Engineer: The target is a viral internal virion protein, possibly just one domain of it: MIWMLAATAALGAIKTGIENKEKAKQIKAQNKVNAAADLQTTANNAQNIGALLVQGGQLRVNAAKQYNEAEREAFQAKGTSLANAAAAQIKGASVDATLNDIDRELSEAETSVTQNFEVGQYNLTQQVAMYTQNAKNSLRGSINPNTGQQSPLVNGLMAAGSAYISNAFRFGSTASSAPTTGT
The starting design is a 65-residue minibinder: SAEELRRRLEELIDQIPQSEEFREGRRAVRAAVAAAGDDTEALERIYRELRAMLRRYNRRTGGIA

Structure prediction before any mutation:
């Protein structure tokens, strides 16, 4: 998923760069001074979005690890309870109650992991939206009013931010590169 | 039949992740099967719970295995 977001940003920037070359021939020299300052601001926004993508990936890895730990512990607890019940020849409702308590504790633990993940992803999507808006504001400063051309880097950032926000809450699916566009 | 249930249980136990972190769980399930002996009701309970846990695990980990 992080790979796909980076690839989306790169493809967006390449496409915009080609289109702008065709339009920008006559205006290129006029915008060089303003473009340097806008590029630095845009580069800073790109670094911030990149760091947020890494943090989003870490949230997913940590959530997956916490799910695995909870599942492992429930698996062991159930195995032990079944072994003890069989050894003592205990049957019926008391065994089922113990097993159901373990399932309830597992479900509560997994719900807690999901809630923490969603809060963290929501916070990251808000920060991505902020830096995407800053890039959009920089686009206004770097767009030539006469031609309407957009910076390839800003278009790449907007694509990356949009792709991240669209995919932020996808978790636990068999995301075999679940592209934002075509799974 | 207890022999058939044990055979099916061994097939399910082989589906438990083989990583070290699941080692104690695999041991616990094998101990449960051993303690059940020929008690088909206990073996059926173990089978039902193991199958449910494996289905839950596979659904949540989405092919991490």
């Amino acid at each position: 998923m992080i790979w796909m977001l980076a690839a989306t940003a790169a493809l967006g920037a390449i496409k915009t760069g080609i289109e702008n070359k065709e339009k920008a021939k006559q205006i290129k020299a006029q915008n060089k001074v303003n473009a340097a300052a806008d590029l630095q601001t845009t580069a800073n926004n790109a670094q911030n979005i990149g760091a947020l993508l890494v943090q989003g990936g870490q949230l997913r890895v940590n959530a997956a690890k916490q799910y695995n730990e909870a599942e492992r512990e429930a698996f062991q607890a159930k195995g032990t309870s079944l072994a003890n019940a069989a050894a003592a020849q205990i049957k019926g409702a008391s065994v089922d109650a113990t097993l159901n308590d373990i399932d309830r504790e597992l479900s509560e633990a997994e719900t807690s992991v999901t809630q923490n993940f969603e809060v963290g992803q929501y916070n990251l999507t808000q920060q991505v939206a902020m830096y995407t808006q800053n890039a959009k504001n920089s686009l206004r400063g770097s767009i030539n009013p006469n031609t309407g051309q957009q910076s390839p880097l800003v278009n790449g950032l907007m694509a990356a931010g949009s792709a991240y926000i669209s995919n932020a809450f996808r978790f636990g699916s068999t995301a075999s590169s679940a592209p934002t566009t075509g799974t | 039949s207890a022999e058939e249930l044990r055979r099916r249980l061994e097939e399910l136990i082989d589906q438990i992740p083989q990583s070290e972190e699941f080692r104690e769980g695999r041991r616990a399930v094998r101990a449960a099967v051993a303690a059940a002996g020929d008690d088909t009701e206990a073996l059926e309970r173990i089978y039902r719970e193991l199958r449910a846990m494996l289905r839950r695990y596979n659904r949540r980990t989405g092919g991490i295995a």
How does it sit?

Analyst: Every structure and binding effect here is computed, not measured. The binder lays its second and third helices against a largely helical site. Binder I16, F22, V29, L50 and M53 gather around target F75, while A32, R45 and I46 cover target L82. Salt bridges flank these nonpolar patches.

Engineer: What does E49H do to binding?

Analyst: Nothing notable is predicted, so the starting design remains the running best. In helix 3, glutamate pairs with target K78 and touches L82 and L99, but lies near the like-charged D103. Histidine keeps L99 and hydrogen-bonds to target D96. Losing both an attraction and a repulsion may even out.

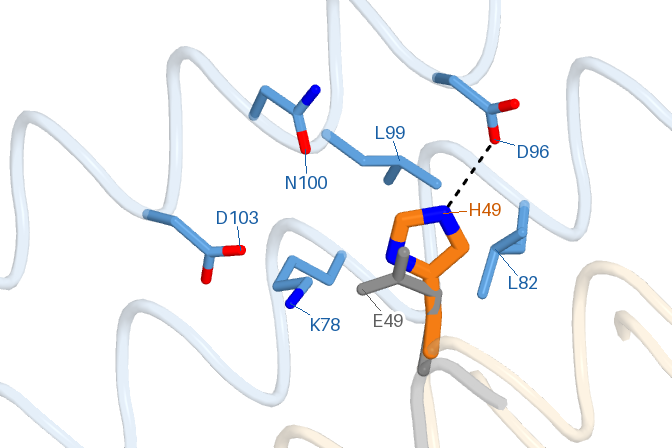
E49H near target K78, D96, L99 and D103, with the old side chain gray, the new one orange and target residues blue. Here and below, any dashes link polar atoms that lie close in one sampled model; the description keeps to bonds found in a majority of the models.

Engineer: Is M53L favourable or unfavourable?

Analyst: Unfavourable in the prediction, and it is dropped. This helix 3 methionine rests against target A74, F75 and K78. Leucine is also nonpolar, yet the variant has no reliable placement, and the contacts don't say why.

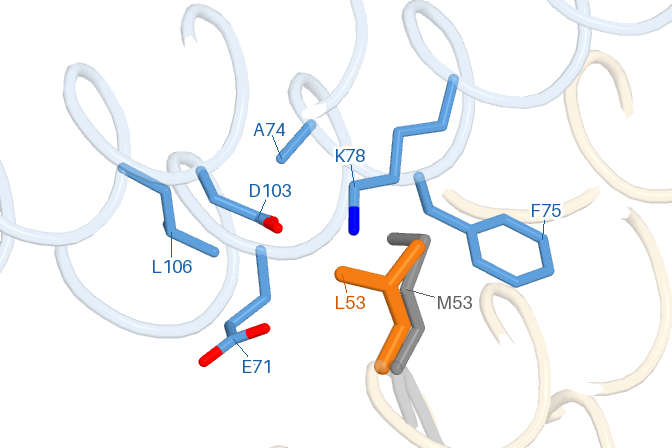
M53L overlaid on the earlier pose, beside target A74, F75 and K78.

Engineer: Should I worry about E24V?

Analyst: Yes, binding is predicted to worsen, so glutamate stays. It lies against target Q76 from helix 2, whereas the valine variant finds no convincing pose. Valine's poorer fit in helices may contribute.

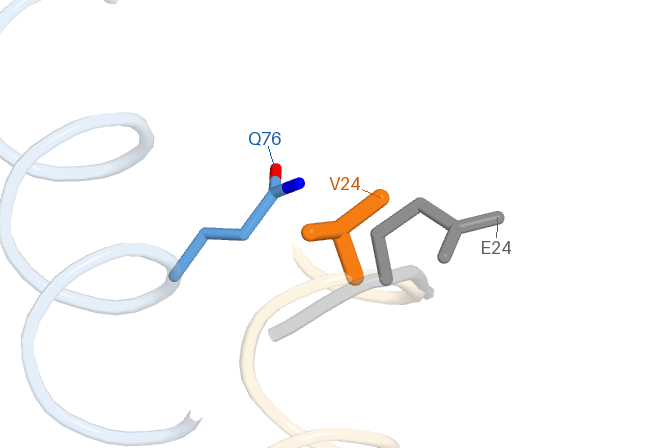
E24V overlaid on the earlier pose, beside target Q76.

Engineer: What effect does F22Q have?

Analyst: It weakens predicted binding and is discarded. The helix 2 phenylalanine touches target R72 and F75; with glutamine, the docking is uncertain. A polar amide probably cannot replace the ring's broad nonpolar surface.

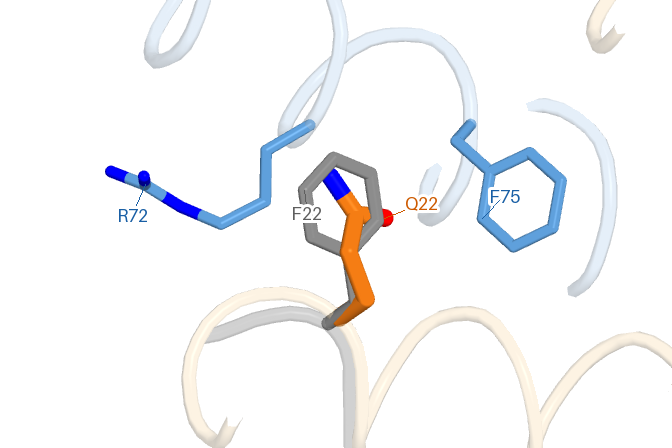
F22Q overlaid on the earlier pose, beside target R72 and F75.

Engineer: Is R45L favourable or not?

Analyst: It is computed to be unfavourable, so arginine stays. From helix 3, it stretches across target L82, V95 and L99 and forms a salt bridge with D96. Leucine gives no dependable pose, plausibly because it lacks both the reach and the charge.

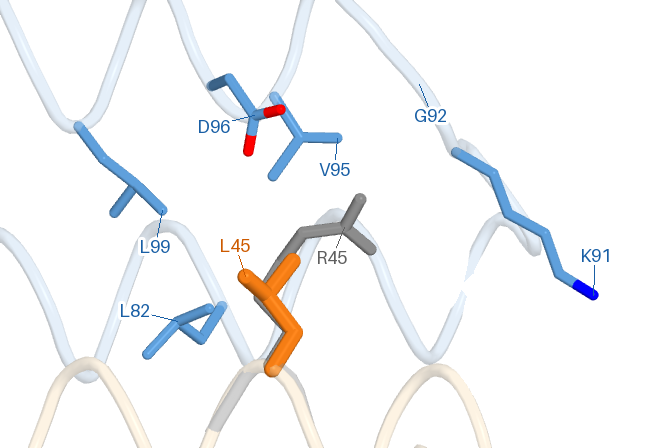
R45L overlaid on the earlier pose, near target L82, V95, D96 and L99.

Engineer: Could A42D damage binding?

Analyst: No, it is predicted to enhance it, and this becomes the running best. The helix 3 alanine has no consistent contact. Aspartate meets target A86 and pairs with K91, a loop lysine, which likely secures this edge of the interface.

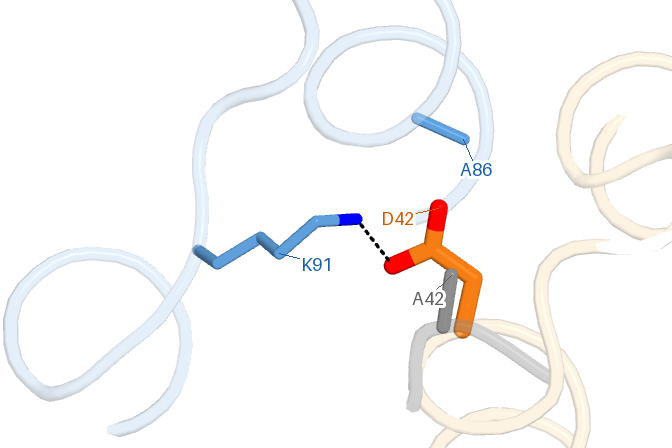
A42D beside target A86 and K91.

Engineer: What does G25A do?

Analyst: It strengthens predicted binding and joins A42D in the running best. Glycine in helix 2 only grazes target F75 and Q76, while alanine settles against both, although binder E24 loses Q76. The methyl probably fills a small gap and may steady the helix.

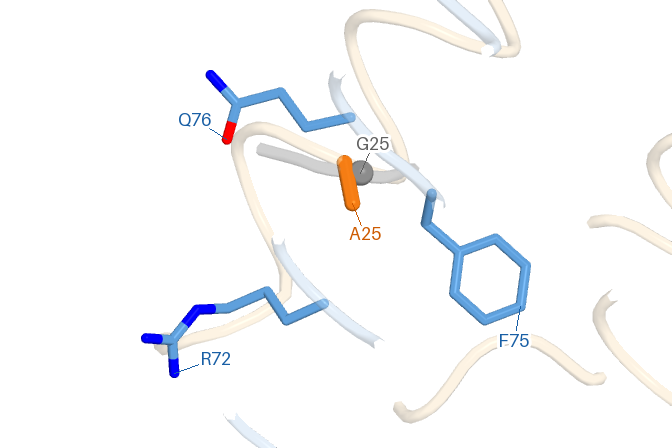
G25A beside target F75 and Q76.

Engineer: Is M53D favourable or unfavourable?

Analyst: Neither; it looks neutral in the prediction and is not kept. Methionine now touches target A74, F75, K78 and L106. Aspartate retains F75 and forms a salt bridge with K78, but gives up A74 and L106 and approaches the negative D103. With neighbouring contacts also rearranging, gains and losses may cancel.

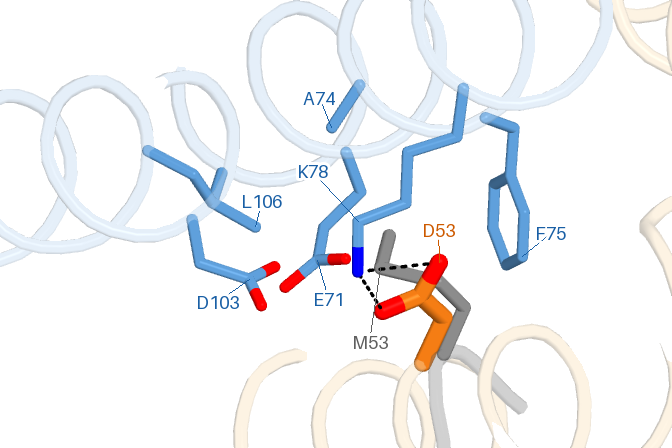
M53D among target A74, F75, K78, D103 and L106.

Engineer: Should I worry about I16V together with M53W?

Analyst: No, predicted binding is about the same, and the running best stands. In the binder's loop, valine touches target F75 as isoleucine does. Tryptophan keeps F75 but trades A74, K78 and L106 for packing and hydrogen bonds with target E71. Binder V29 gains F75 as F22 and L54 lose it. The two changes' effects cannot be separated.

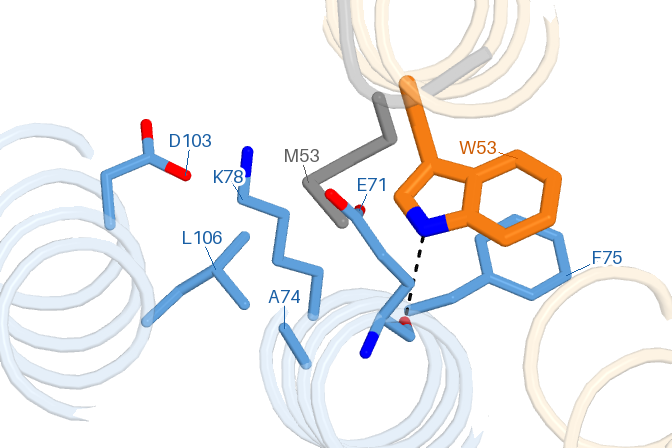
M53W near target E71, F75 and K78.

Engineer: What does M53L do on the present running best?

Analyst: It strengthens predicted binding and is carried forward. Leucine holds target A74, F75 and K78 and lets go of L106, which doesn't explain the gain. The same change scores against the starting design as a loss, so its effect appears to depend on A42D, G25A or both.

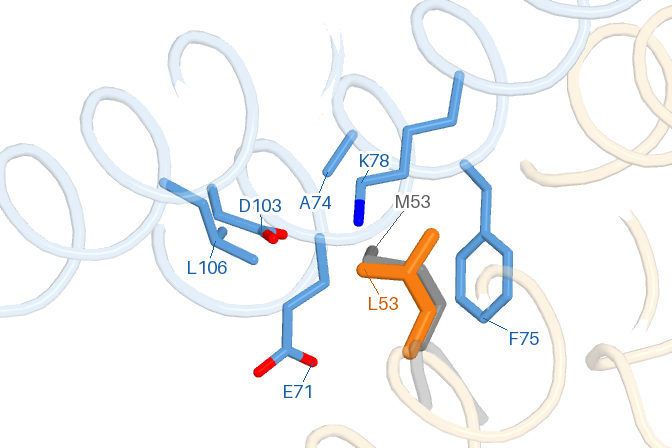
M53L beside target A74, F75, K78 and L106.

Engineer: Is A25H favourable or unfavourable?

Analyst: Strongly unfavourable in the prediction, so alanine stays. It fits against target F75 and Q76, while histidine leaves no credible pose. The gap likely has room for a methyl but not a ring.

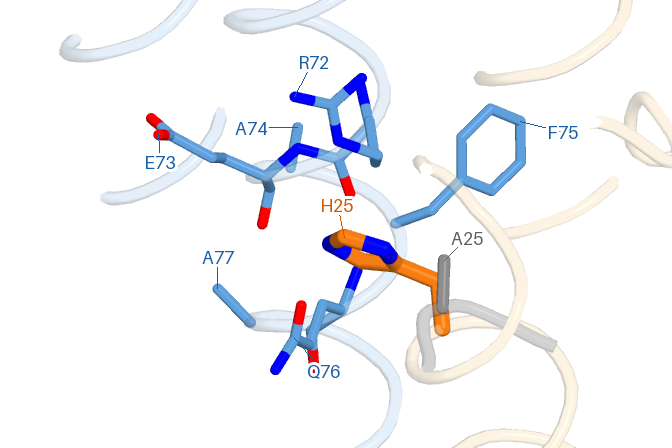
A25H overlaid on the earlier pose, beside target F75 and Q76.

Engineer: Might E41Y with L53N harm binding?

Analyst: No, the pair seems to leave predicted binding alone, and neither is adopted. In helix 3, tyrosine leans on target K91, which glutamate only brushes. Asparagine loses target A74, keeps F75 and K78, and hydrogen-bonds to the latter. Binder R60 loses its salt bridge with target E71. One change could be masking the other.

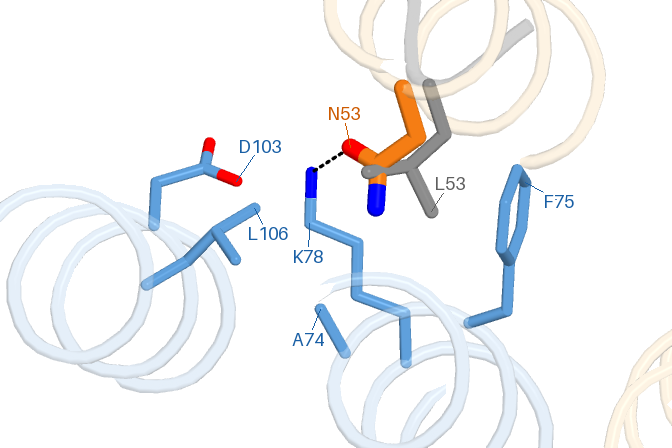
L53N near target A74, F75 and K78.

Engineer: What does R56Q do to binding?

Analyst: It greatly weakens predicted binding and is rejected. This helix 3 arginine lies along target L106, hydrogen-bonds to S107 and pairs with E110. The glutamine variant cannot be placed reliably, suggesting that this end needs a long, positive side chain.

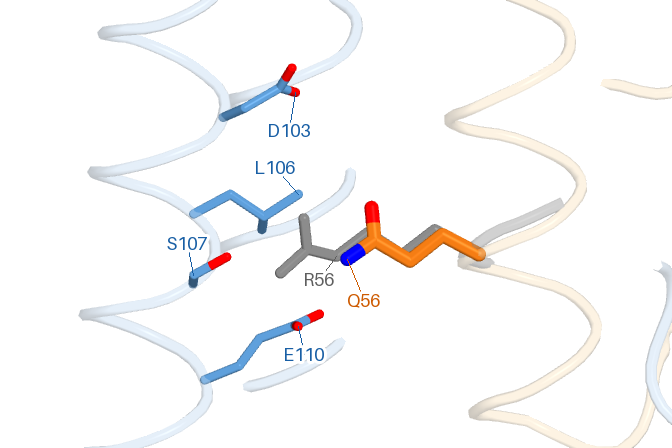
R56Q overlaid on the earlier pose, near target L106, S107 and E110.

Engineer: Is E21W favourable or not?

Analyst: It is predicted to be neutral, so glutamate remains. Its backbone hydrogen bond with target R72, from helix 2, gives way to tryptophan resting on that arginine, and binder I64 picks up target F171. This position seems tolerant of bulk.

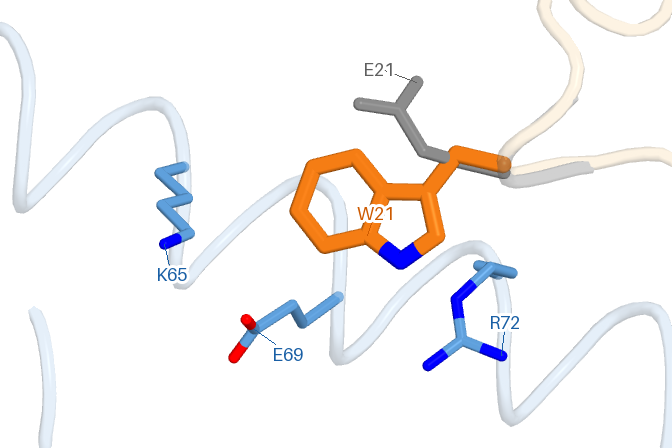
E21W near target K65, E69 and R72.

Engineer: Should I worry about L53W?

Analyst: Yes, binding is predicted to worsen, and leucine stays. Tryptophan keeps target F75 but exchanges A74 and K78 for E71, hydrogen-bonding to its backbone. The pose shifts, and binder I16, F22 and A25 lose F75, though V29 gains it. The large ring probably disturbs that cluster. Its earlier neutral result includes I16V and is relative to methionine.

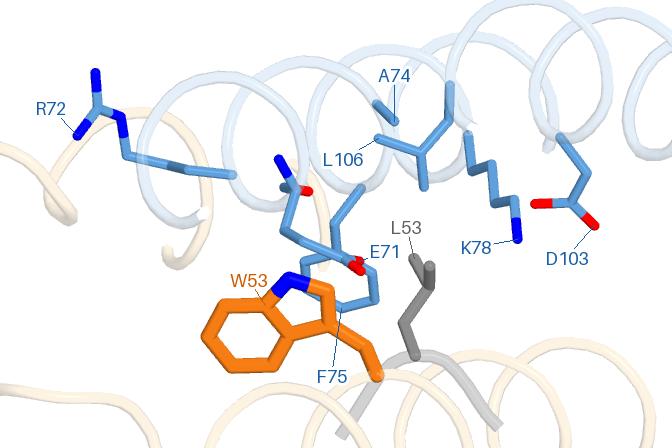
L53W near target E71, A74, F75 and K78.

Engineer: What does L53I do?

Analyst: It sharply weakens predicted binding and is dropped. Leucine's contacts with target A74, F75 and K78 give way to an uncertain pose. The two residues are isomers, so isoleucine's branching next to the backbone may be the problem.

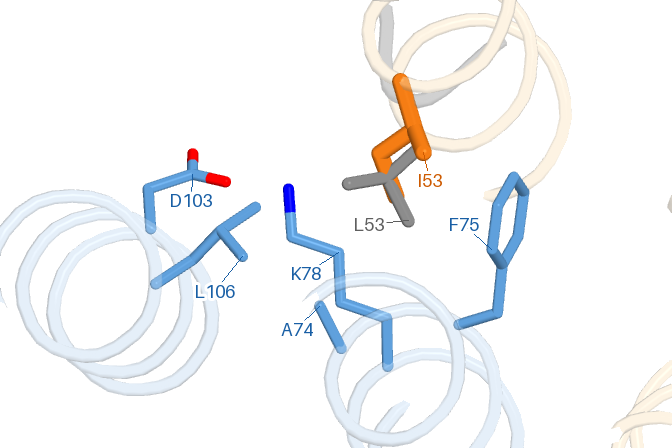
L53I overlaid on the earlier pose, beside target A74, F75 and K78.

Engineer: Is I16M with E49H favourable or unfavourable?

Analyst: Favourable in the prediction, and both enter the running best. Methionine maintains the loop's contact with target F75. Histidine loses target L82 and the salt bridge with K78, but keeps L99, hydrogen-bonds to K78 and D96, and removes the like charge near D103. Binder R48 also gains a salt bridge with target D96. E49H alone looks neutral on the starting design, but the background differs here, so neither change can take the credit.

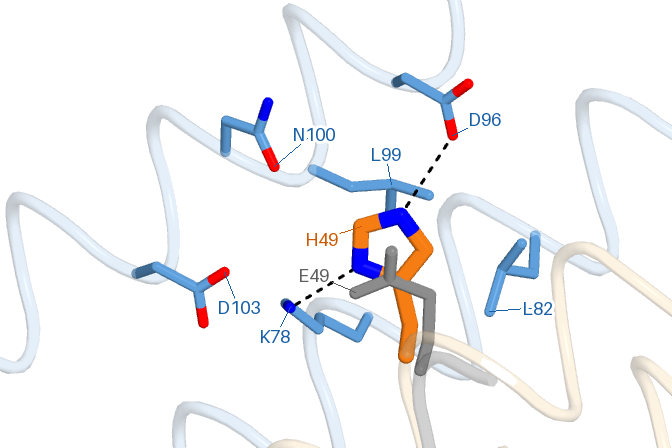
E49H near target K78, D96, L99 and D103.

Engineer: Which design is best overall?

Analyst: That one, carrying I16M, G25A, A42D, E49H and M53L. Its modelled interface is confident, and it is predicted to bind far better than the start: SAEELRRRLEELIDQMPQSEEFREARRAVRAAVAAAGDDTEDLERIYRHLRALLRRYNRRTGGIA

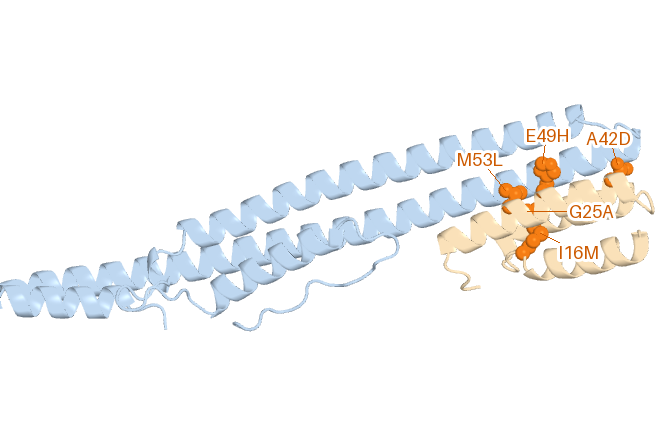
The final complex, with the target pale blue, the binder pale orange and side chains that differ from the start as orange spheres.

Engineer: What does this target want from a binder?

Analyst: The predictions favor a close nonpolar fit around target F75: an aromatic ring at binder position 22, alanine at 25 and, with the other changes present, leucine at 53, supported by M16, L50, L54 and Y57. Around it they favor complementary charges: binder D42 for target K91, and long arginines at 45 and 56 for target D96 and E110. Binder H49 suits the space between target K78 and D96, though its own benefit is unproven. They disfavor replacing those arginines with shorter neutral residues, as well as glutamine at 22, valine at 24, bulk at 25, and isoleucine or tryptophan in place of L53.